Client: The target is a DUF1830 domain-containing protein from Cyanophyceae, possibly just one domain of it. Its site combines strands, helices and loops.

Target sequence: MGCNLQFKTGQIVSLECGDACLYAEVIQVVESRQICWARPLMLAVLESGKDAFDRAWEDGTLYDLREGADLLWPLNLFQAAVDVEVISLLTQLQSLDAKKKDAAMASRQLRDFVDRVWEAHPNAFK

Starting antibody Fv: VH: QVQLVQSGAEVKKPGASVKVSCKAFGYTFTKSYMHWVRQAPGQGLEWVGWIIPAFDFPRYAQKFQGRVTMTRDTSISTAYMELSRLRSDDTAVYYCARSFLLINSELDSWGQGTMVTVSS VL: DIQMTQSPSSVSASVGDRVTIACQASQYVGNRLNWYQQRPGKAPQLLIYAVFDLHSGVPSRFSGSGSGTDFTLTINSLQPEDFATYYCQQSSGFLSTFGGGTKLEIK

Consultant: Every structure and outcome here is a computed prediction, not a measurement. H: and L: mark the antibody's heavy and light chains, numbered sequentially along each; target residues have no prefix. Each variant builds on the running best, initially the starting design.

Client: If a variant with H:K31R, H:A54G, H:D56Q and H:I103R were built, would it beat the start?

Consultant: Probably not; it is predicted to fall far short. Originally, H:Ile103 in CDR-H3 nestles against Trp37, Leu71 and Leu72, and H:Lys31 pairs with Asp115. Arginine plausibly suits that greasy strand surface poorly, but the variant cannot be placed reliably, and any of its substitutions could contribute.

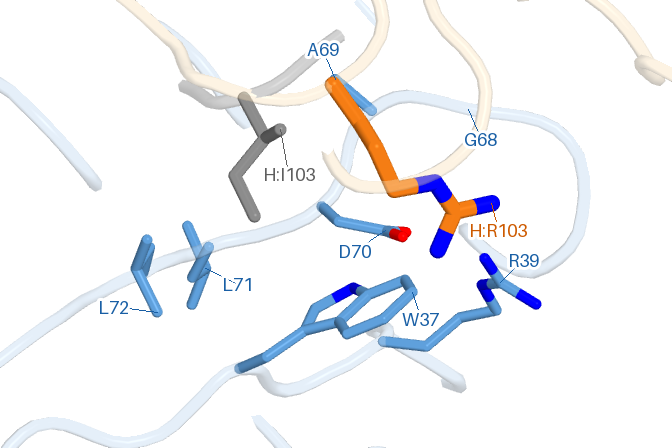
H:I103R overlaid on the earlier pose near Trp37, Asp70 and Leu72, with the old side chain gray, the new orange and target residues blue. Here and below, any dashes link polar atoms that lie close in one sampled model; the discussion ignores those that don't recur across predictions.

Client: Is combining H:Y33R, H:F57L, H:I103R and L:R32K deleterious to binding?

Consultant: Yes, severely, by prediction, and no dependable arrangement emerges. At stake are the hydrogen bond from H:Tyr33 to the Leu72 backbone and the fit of H:Phe57 against Val30 and Ile35. H:Arg103 is again a suspect, though not isolated.

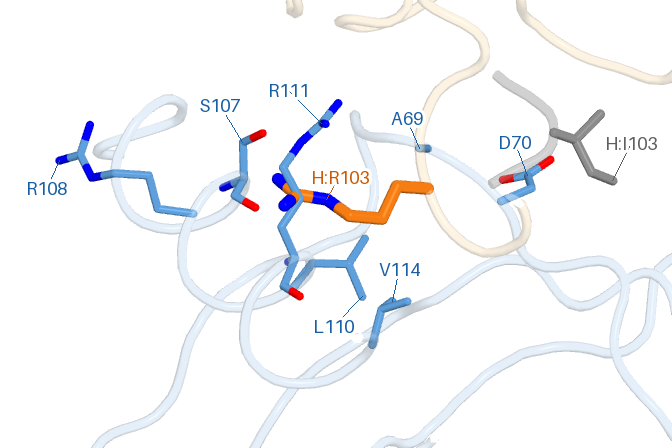
H:I103R superimposed on the earlier pose, near Asp70, Leu110, Arg111 and Val114.

Client: Is it fair to say H:S105T outperforms the running best?

Consultant: Yes, it is predicted to, and it becomes the running best. This CDR-H3 serine only grazes Arg111; threonine also brushes Ala69. Its extra methyl may steady the loop, but such faint contacts hardly explain the gain.

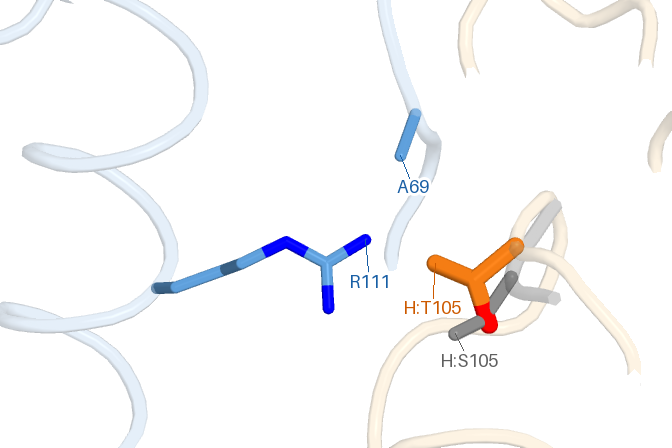
H:S105T beside Ala69 and Arg111.

Client: Would H:Y33T, H:F55G and L:D53E together beat that?

Consultant: Probably not; predicted binding is far worse. Glycine removes a CDR-H2 ring lying against Ile35, Pro74 and Phe125, and the loop's backbone hydrogen bonds to the target's Arg33 disappear. H:Thr33 loses the bond to Leu72, while L:Glu53 still meets Ala104. The heavy-chain losses seem the likelier cause.

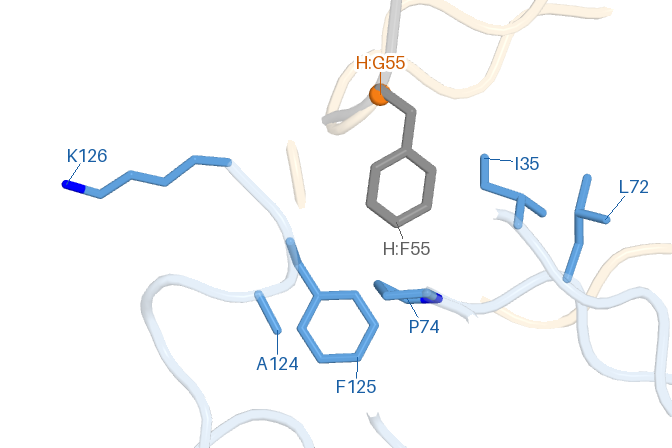
H:F55G with Ile35, Pro74 and Phe125.

Client: Is L:F94G deleterious?

Consultant: No, it is modelled as neutral. The CDR-L3 phenylalanine rests on Gln28, Trp37 and Leu72, whereas glycine scarcely reaches Trp37. Either the ring contributes little, or a new hydrogen bond from L:Arg32 to the Arg66 backbone compensates. The running best stands.

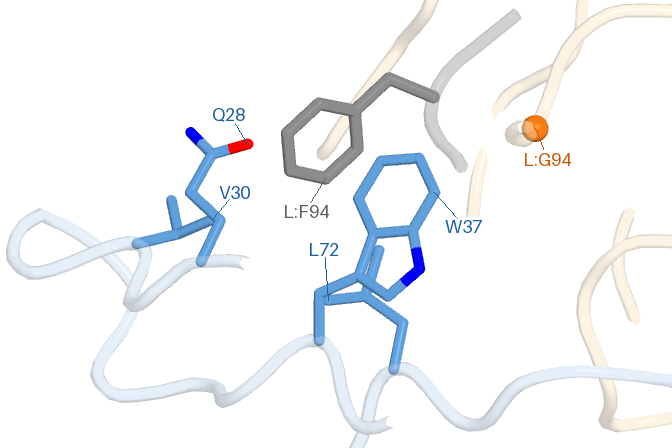
L:F94G with Gln28, Trp37 and Leu72.

Client: Does the variant with H:A54S, H:F100W, H:N104P and L:N31R outperform it?

Consultant: No, computed performance is on par, so it is not kept. H:Ser54 gains a hydrogen bond to the Phe125 backbone, and L:Arg31 to that of Arg66. However, H:Trp100 lets go of Arg111 and Val114, and H:Pro104 of Ala69 and Asp70. Gains and losses may cancel.

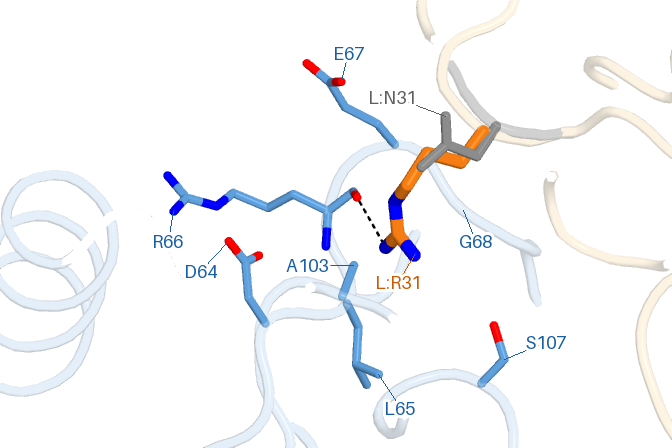
L:N31R near Arg66, Glu67 and Ala103.

Client: Suppose H:D56P, H:L101K and H:N104T were combined. Would that win?

Consultant: Probably not; it is expected to trail badly, with no trustworthy placement. In the running best, H:Leu101 sits among Val114, Trp118 and Phe125, where burying lysine's charge should be costly. Proline might also distort CDR-H2, so the blame remains open.

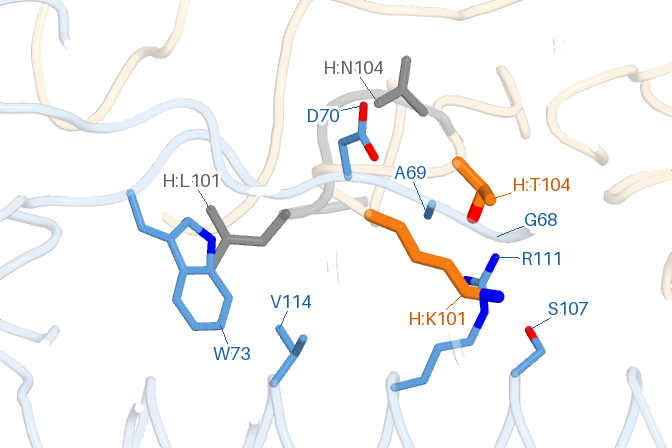
H:L101K and H:N104T laid over the earlier pose, near Asp70, Trp73 and Val114.

Client: Is H:I103N alone harmful?

Consultant: Yes, the predicted damage is large. Isoleucine fits against Trp37, Asp70, Leu71 and Leu72, and its backbone hydrogen-bonds to that of Asp70. Asparagine keeps only glancing contact with Trp37 and Asp70. It is similar in size but polar, suggesting that this position needs hydrophobicity.

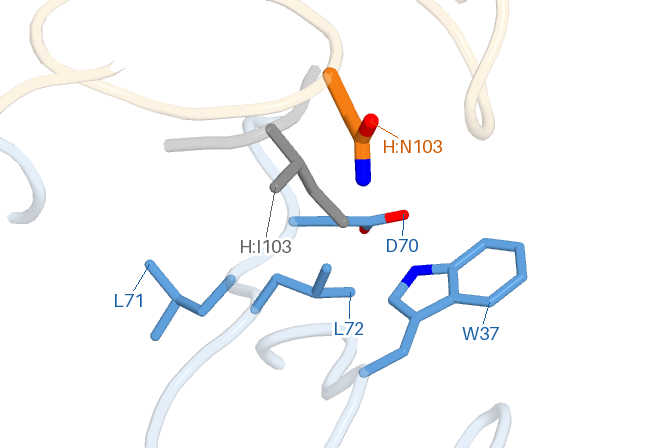
H:I103N among Trp37, Asp70, Leu71 and Leu72.

Client: Can we say that H:T105Y, L:Y28K and L:F94N outperform the running best?

Consultant: No, the variant is predicted to underperform. H:Tyr105 settles against Gly68, Ala69 and Arg111, but L:Lys28 loses tyrosine's hydrogen bond and packing with Glu67, despite its complementary charge. L:Asn94 retains only Trp37, and H:Ile52 leaves Leu72. Since removing the L:Phe94 ring is tolerated, the other substitutions look more suspect.

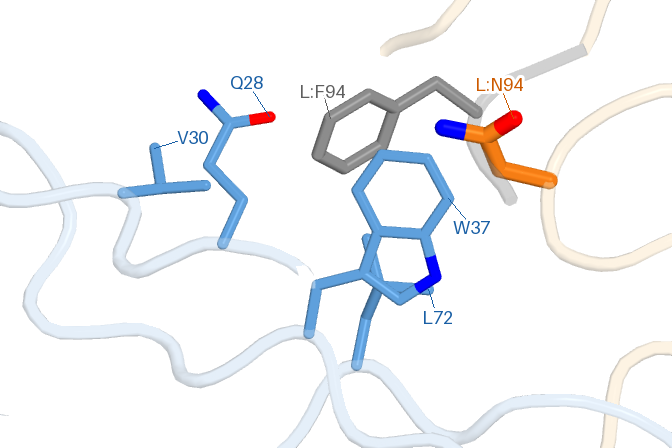
L:F94N near Gln28, Trp37 and Leu72.

Client: Would H:D56Q by itself come out ahead?

Consultant: Probably not; it falls short in the predictions. Both residues bond to the target's Arg33 through their backbone, so the contacts don't explain it. Aspartate may add a longer-range attraction to that arginine.

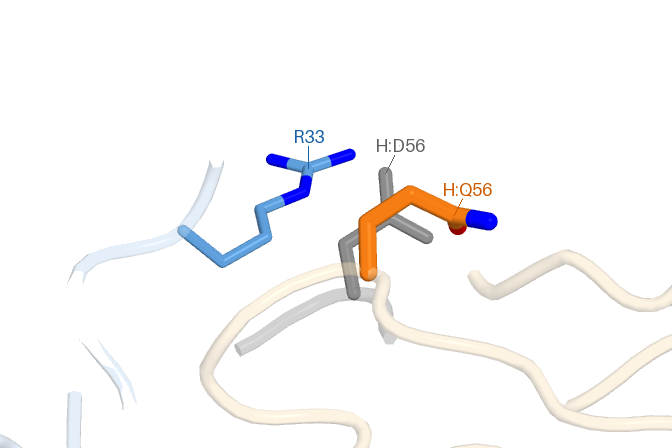
H:D56Q beside the target's Arg33.

Client: Is the set H:F57Y, H:I103V and L:F94G deleterious?

Consultant: No, it is predicted to be advantageous, and all three carry forward. H:Tyr57 still covers Val30, Arg33, Ile35 and Leu72. H:Val103, smaller but still branched and hydrophobic, preserves isoleucine's contacts. H:Arg59 now leans on Trp37, perhaps using room vacated by L:Phe94. L:F94G alone is neutral, and no single substitution can be credited.

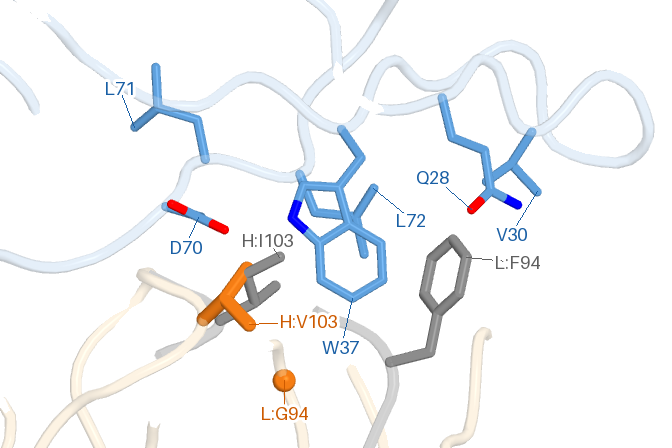
H:I103V and L:F94G around Trp37, Asp70 and Leu72.

Client: Does L:D53S outperform this new running best?

Consultant: No, expected binding is on par, and it is not adopted here. The CDR-L2 aspartate rests against Ala104, which serine merely skims. That contact apparently matters little.

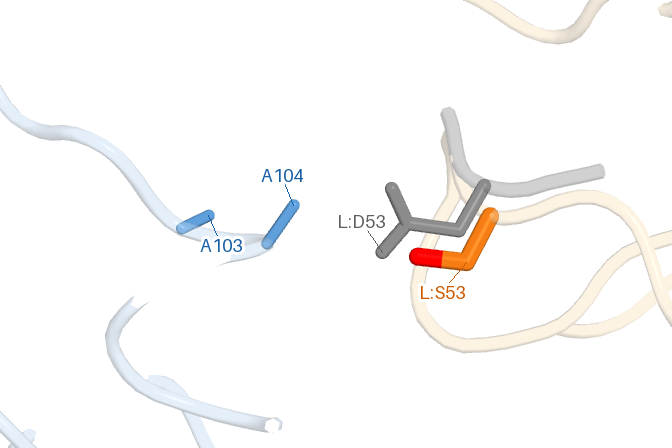
L:D53S beside Ala103 and Ala104.

Client: If H:N104P were built alone, would it do better?

Consultant: Probably not; it is computed to fall far short. Asparagine lies against Ala69, while proline makes no lasting contact. Proline also restricts the backbone, possibly straining CDR-H3. Its companions in the earlier, neutral combination may offset that cost, though the background differs too.

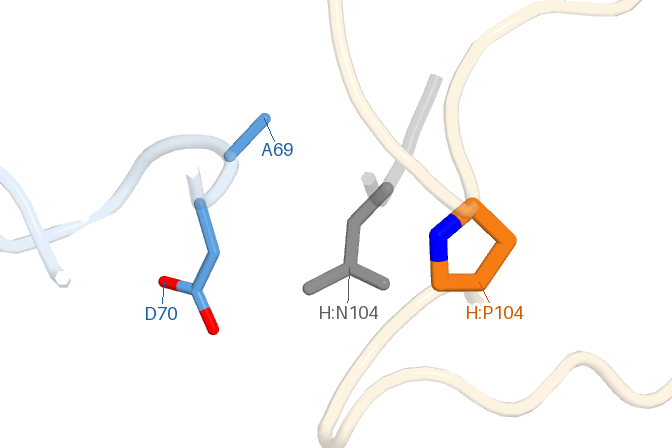
H:N104P near Ala69 and Asp70.

Client: Do H:S32G, H:I52L, H:N104D and L:D53S together hurt binding?

Consultant: No, they are predicted to help, and this becomes the running best. The direct contacts don't show why. H:Gly32, like serine, stays off the target, H:Leu52 keeps Leu72, L:Ser53 eases away from Ala104, and H:Asp104 trades Ala69 packing for a normally unfavorable approach to Asp70. Elsewhere, H:Phe55 gains packing against Arg33, while L:Arg32 leaves the like-charged Arg39 and bonds to the backbone of Glu67 instead of Arg66. Subtle loop adjustments may be responsible.

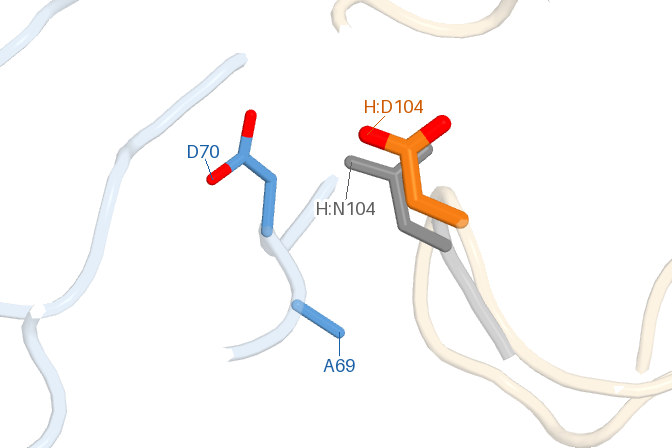
H:N104D beside Ala69 and Asp70.

Client: Is it true that H:T30L, H:P58Y, H:L102K and L:G30L improve on it?

Consultant: No, the variant is predicted to underperform greatly, and its position on the target is uncertain. H:Leu102 normally tucks between Ala69, Leu71, Leu110 and Val114, probably a poor home for lysine. The hydrogen bond from H:Thr30 to the Phe125 backbone is also at risk, and replacing proline and glycine could reshape their loops.

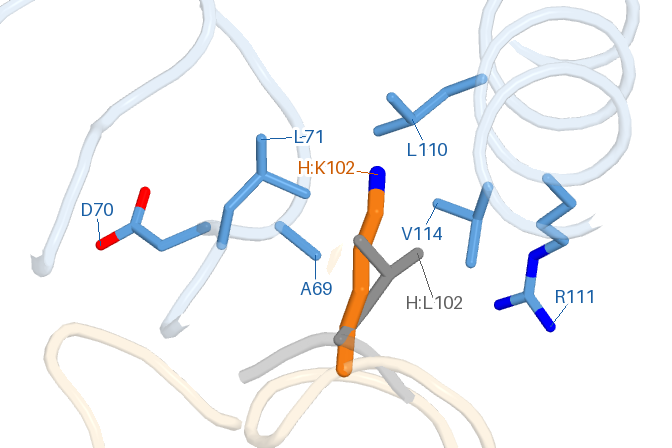
H:L102K overlaid on the earlier pose, among Ala69, Leu71, Leu110 and Val114.

Client: Would H:F55W, H:Y57E and L:Y28H beat the running best?

Consultant: Probably not; modelled binding is worse. H:Trp55 keeps most of phenylalanine's contacts. H:Glu57 gains a salt bridge to the target's Arg33 but abandons Val30 and Leu72, and L:His28 hardly reaches Glu67. The charge pair seemingly cannot repay the lost tyrosine contacts.

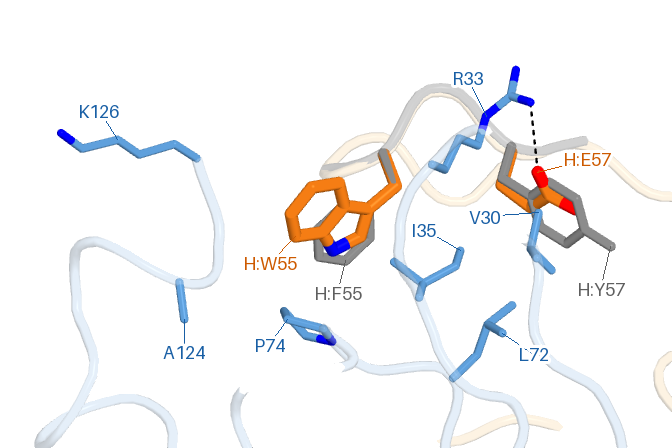
H:F55W and H:Y57E near Val30, Arg33, Ile35 and Pro74.

Client: Which design is best overall?

Consultant: The one carrying H:S32G, H:I52L, H:F57Y, H:I103V, H:N104D, H:S105T, L:D53S and L:F94G. It is predicted to bind far better than the start, with a confidently modelled interface.

Its sequence: VH: QVQLVQSGAEVKKPGASVKVSCKAFGYTFTKGYMHWVRQAPGQGLEWVGWILPAFDYPRYAQKFQGRVTMTRDTSISTAYMELSRLRSDDTAVYYCARSFLLVDTELDSWGQGTMVTVSS VL: DIQMTQSPSSVSASVGDRVTIACQASQYVGNRLNWYQQRPGKAPQLLIYAVFSLHSGVPSRFSGSGSGTDFTLTINSLQPEDFATYYCQQSSGGLSTFGGGTKLEIK

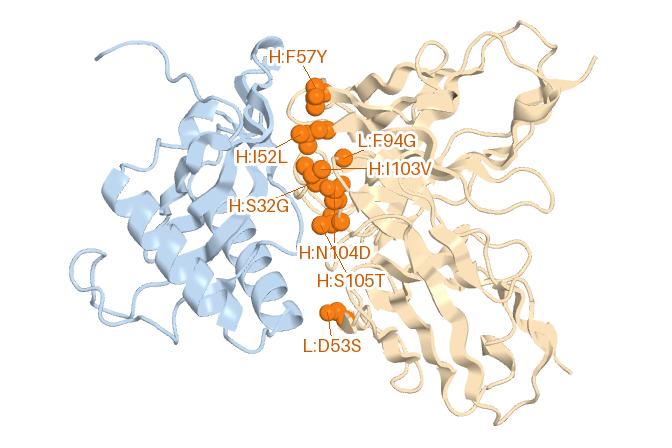
The final complex, with the target pale blue, the binder pale orange and side chains differing from the start as orange spheres.

Client: What does this target want from a binder?

Consultant: The predictions favor a hydrophobic CDR-H3 tip: H:Leu101 against Trp118 and Phe125, H:Leu102 against Leu71 and Leu110, and valine or isoleucine at H:103 against Trp37 and Leu72. The evidence is clearest for H:103, the only one of these changed alone.

Around that core, they favor aromatic rings at H:55 and H:57 over Ile35 and its neighbors, and tyrosine at L:28 beside Glu67, although this rests on combined substitutions. Single substitutions support aspartate at H:56 and threonine at H:105. Salt bridges from H:Lys31 to Asp115 and H:Glu106 to Arg111 persist in the best design, while L:53 and L:94 tolerate small residues.

The predictions argue against charged or polar side chains at H:101 through H:103, proline on its own at H:104, and giving up the H:55, H:57 or L:28 rings, even for an appealing charge pair.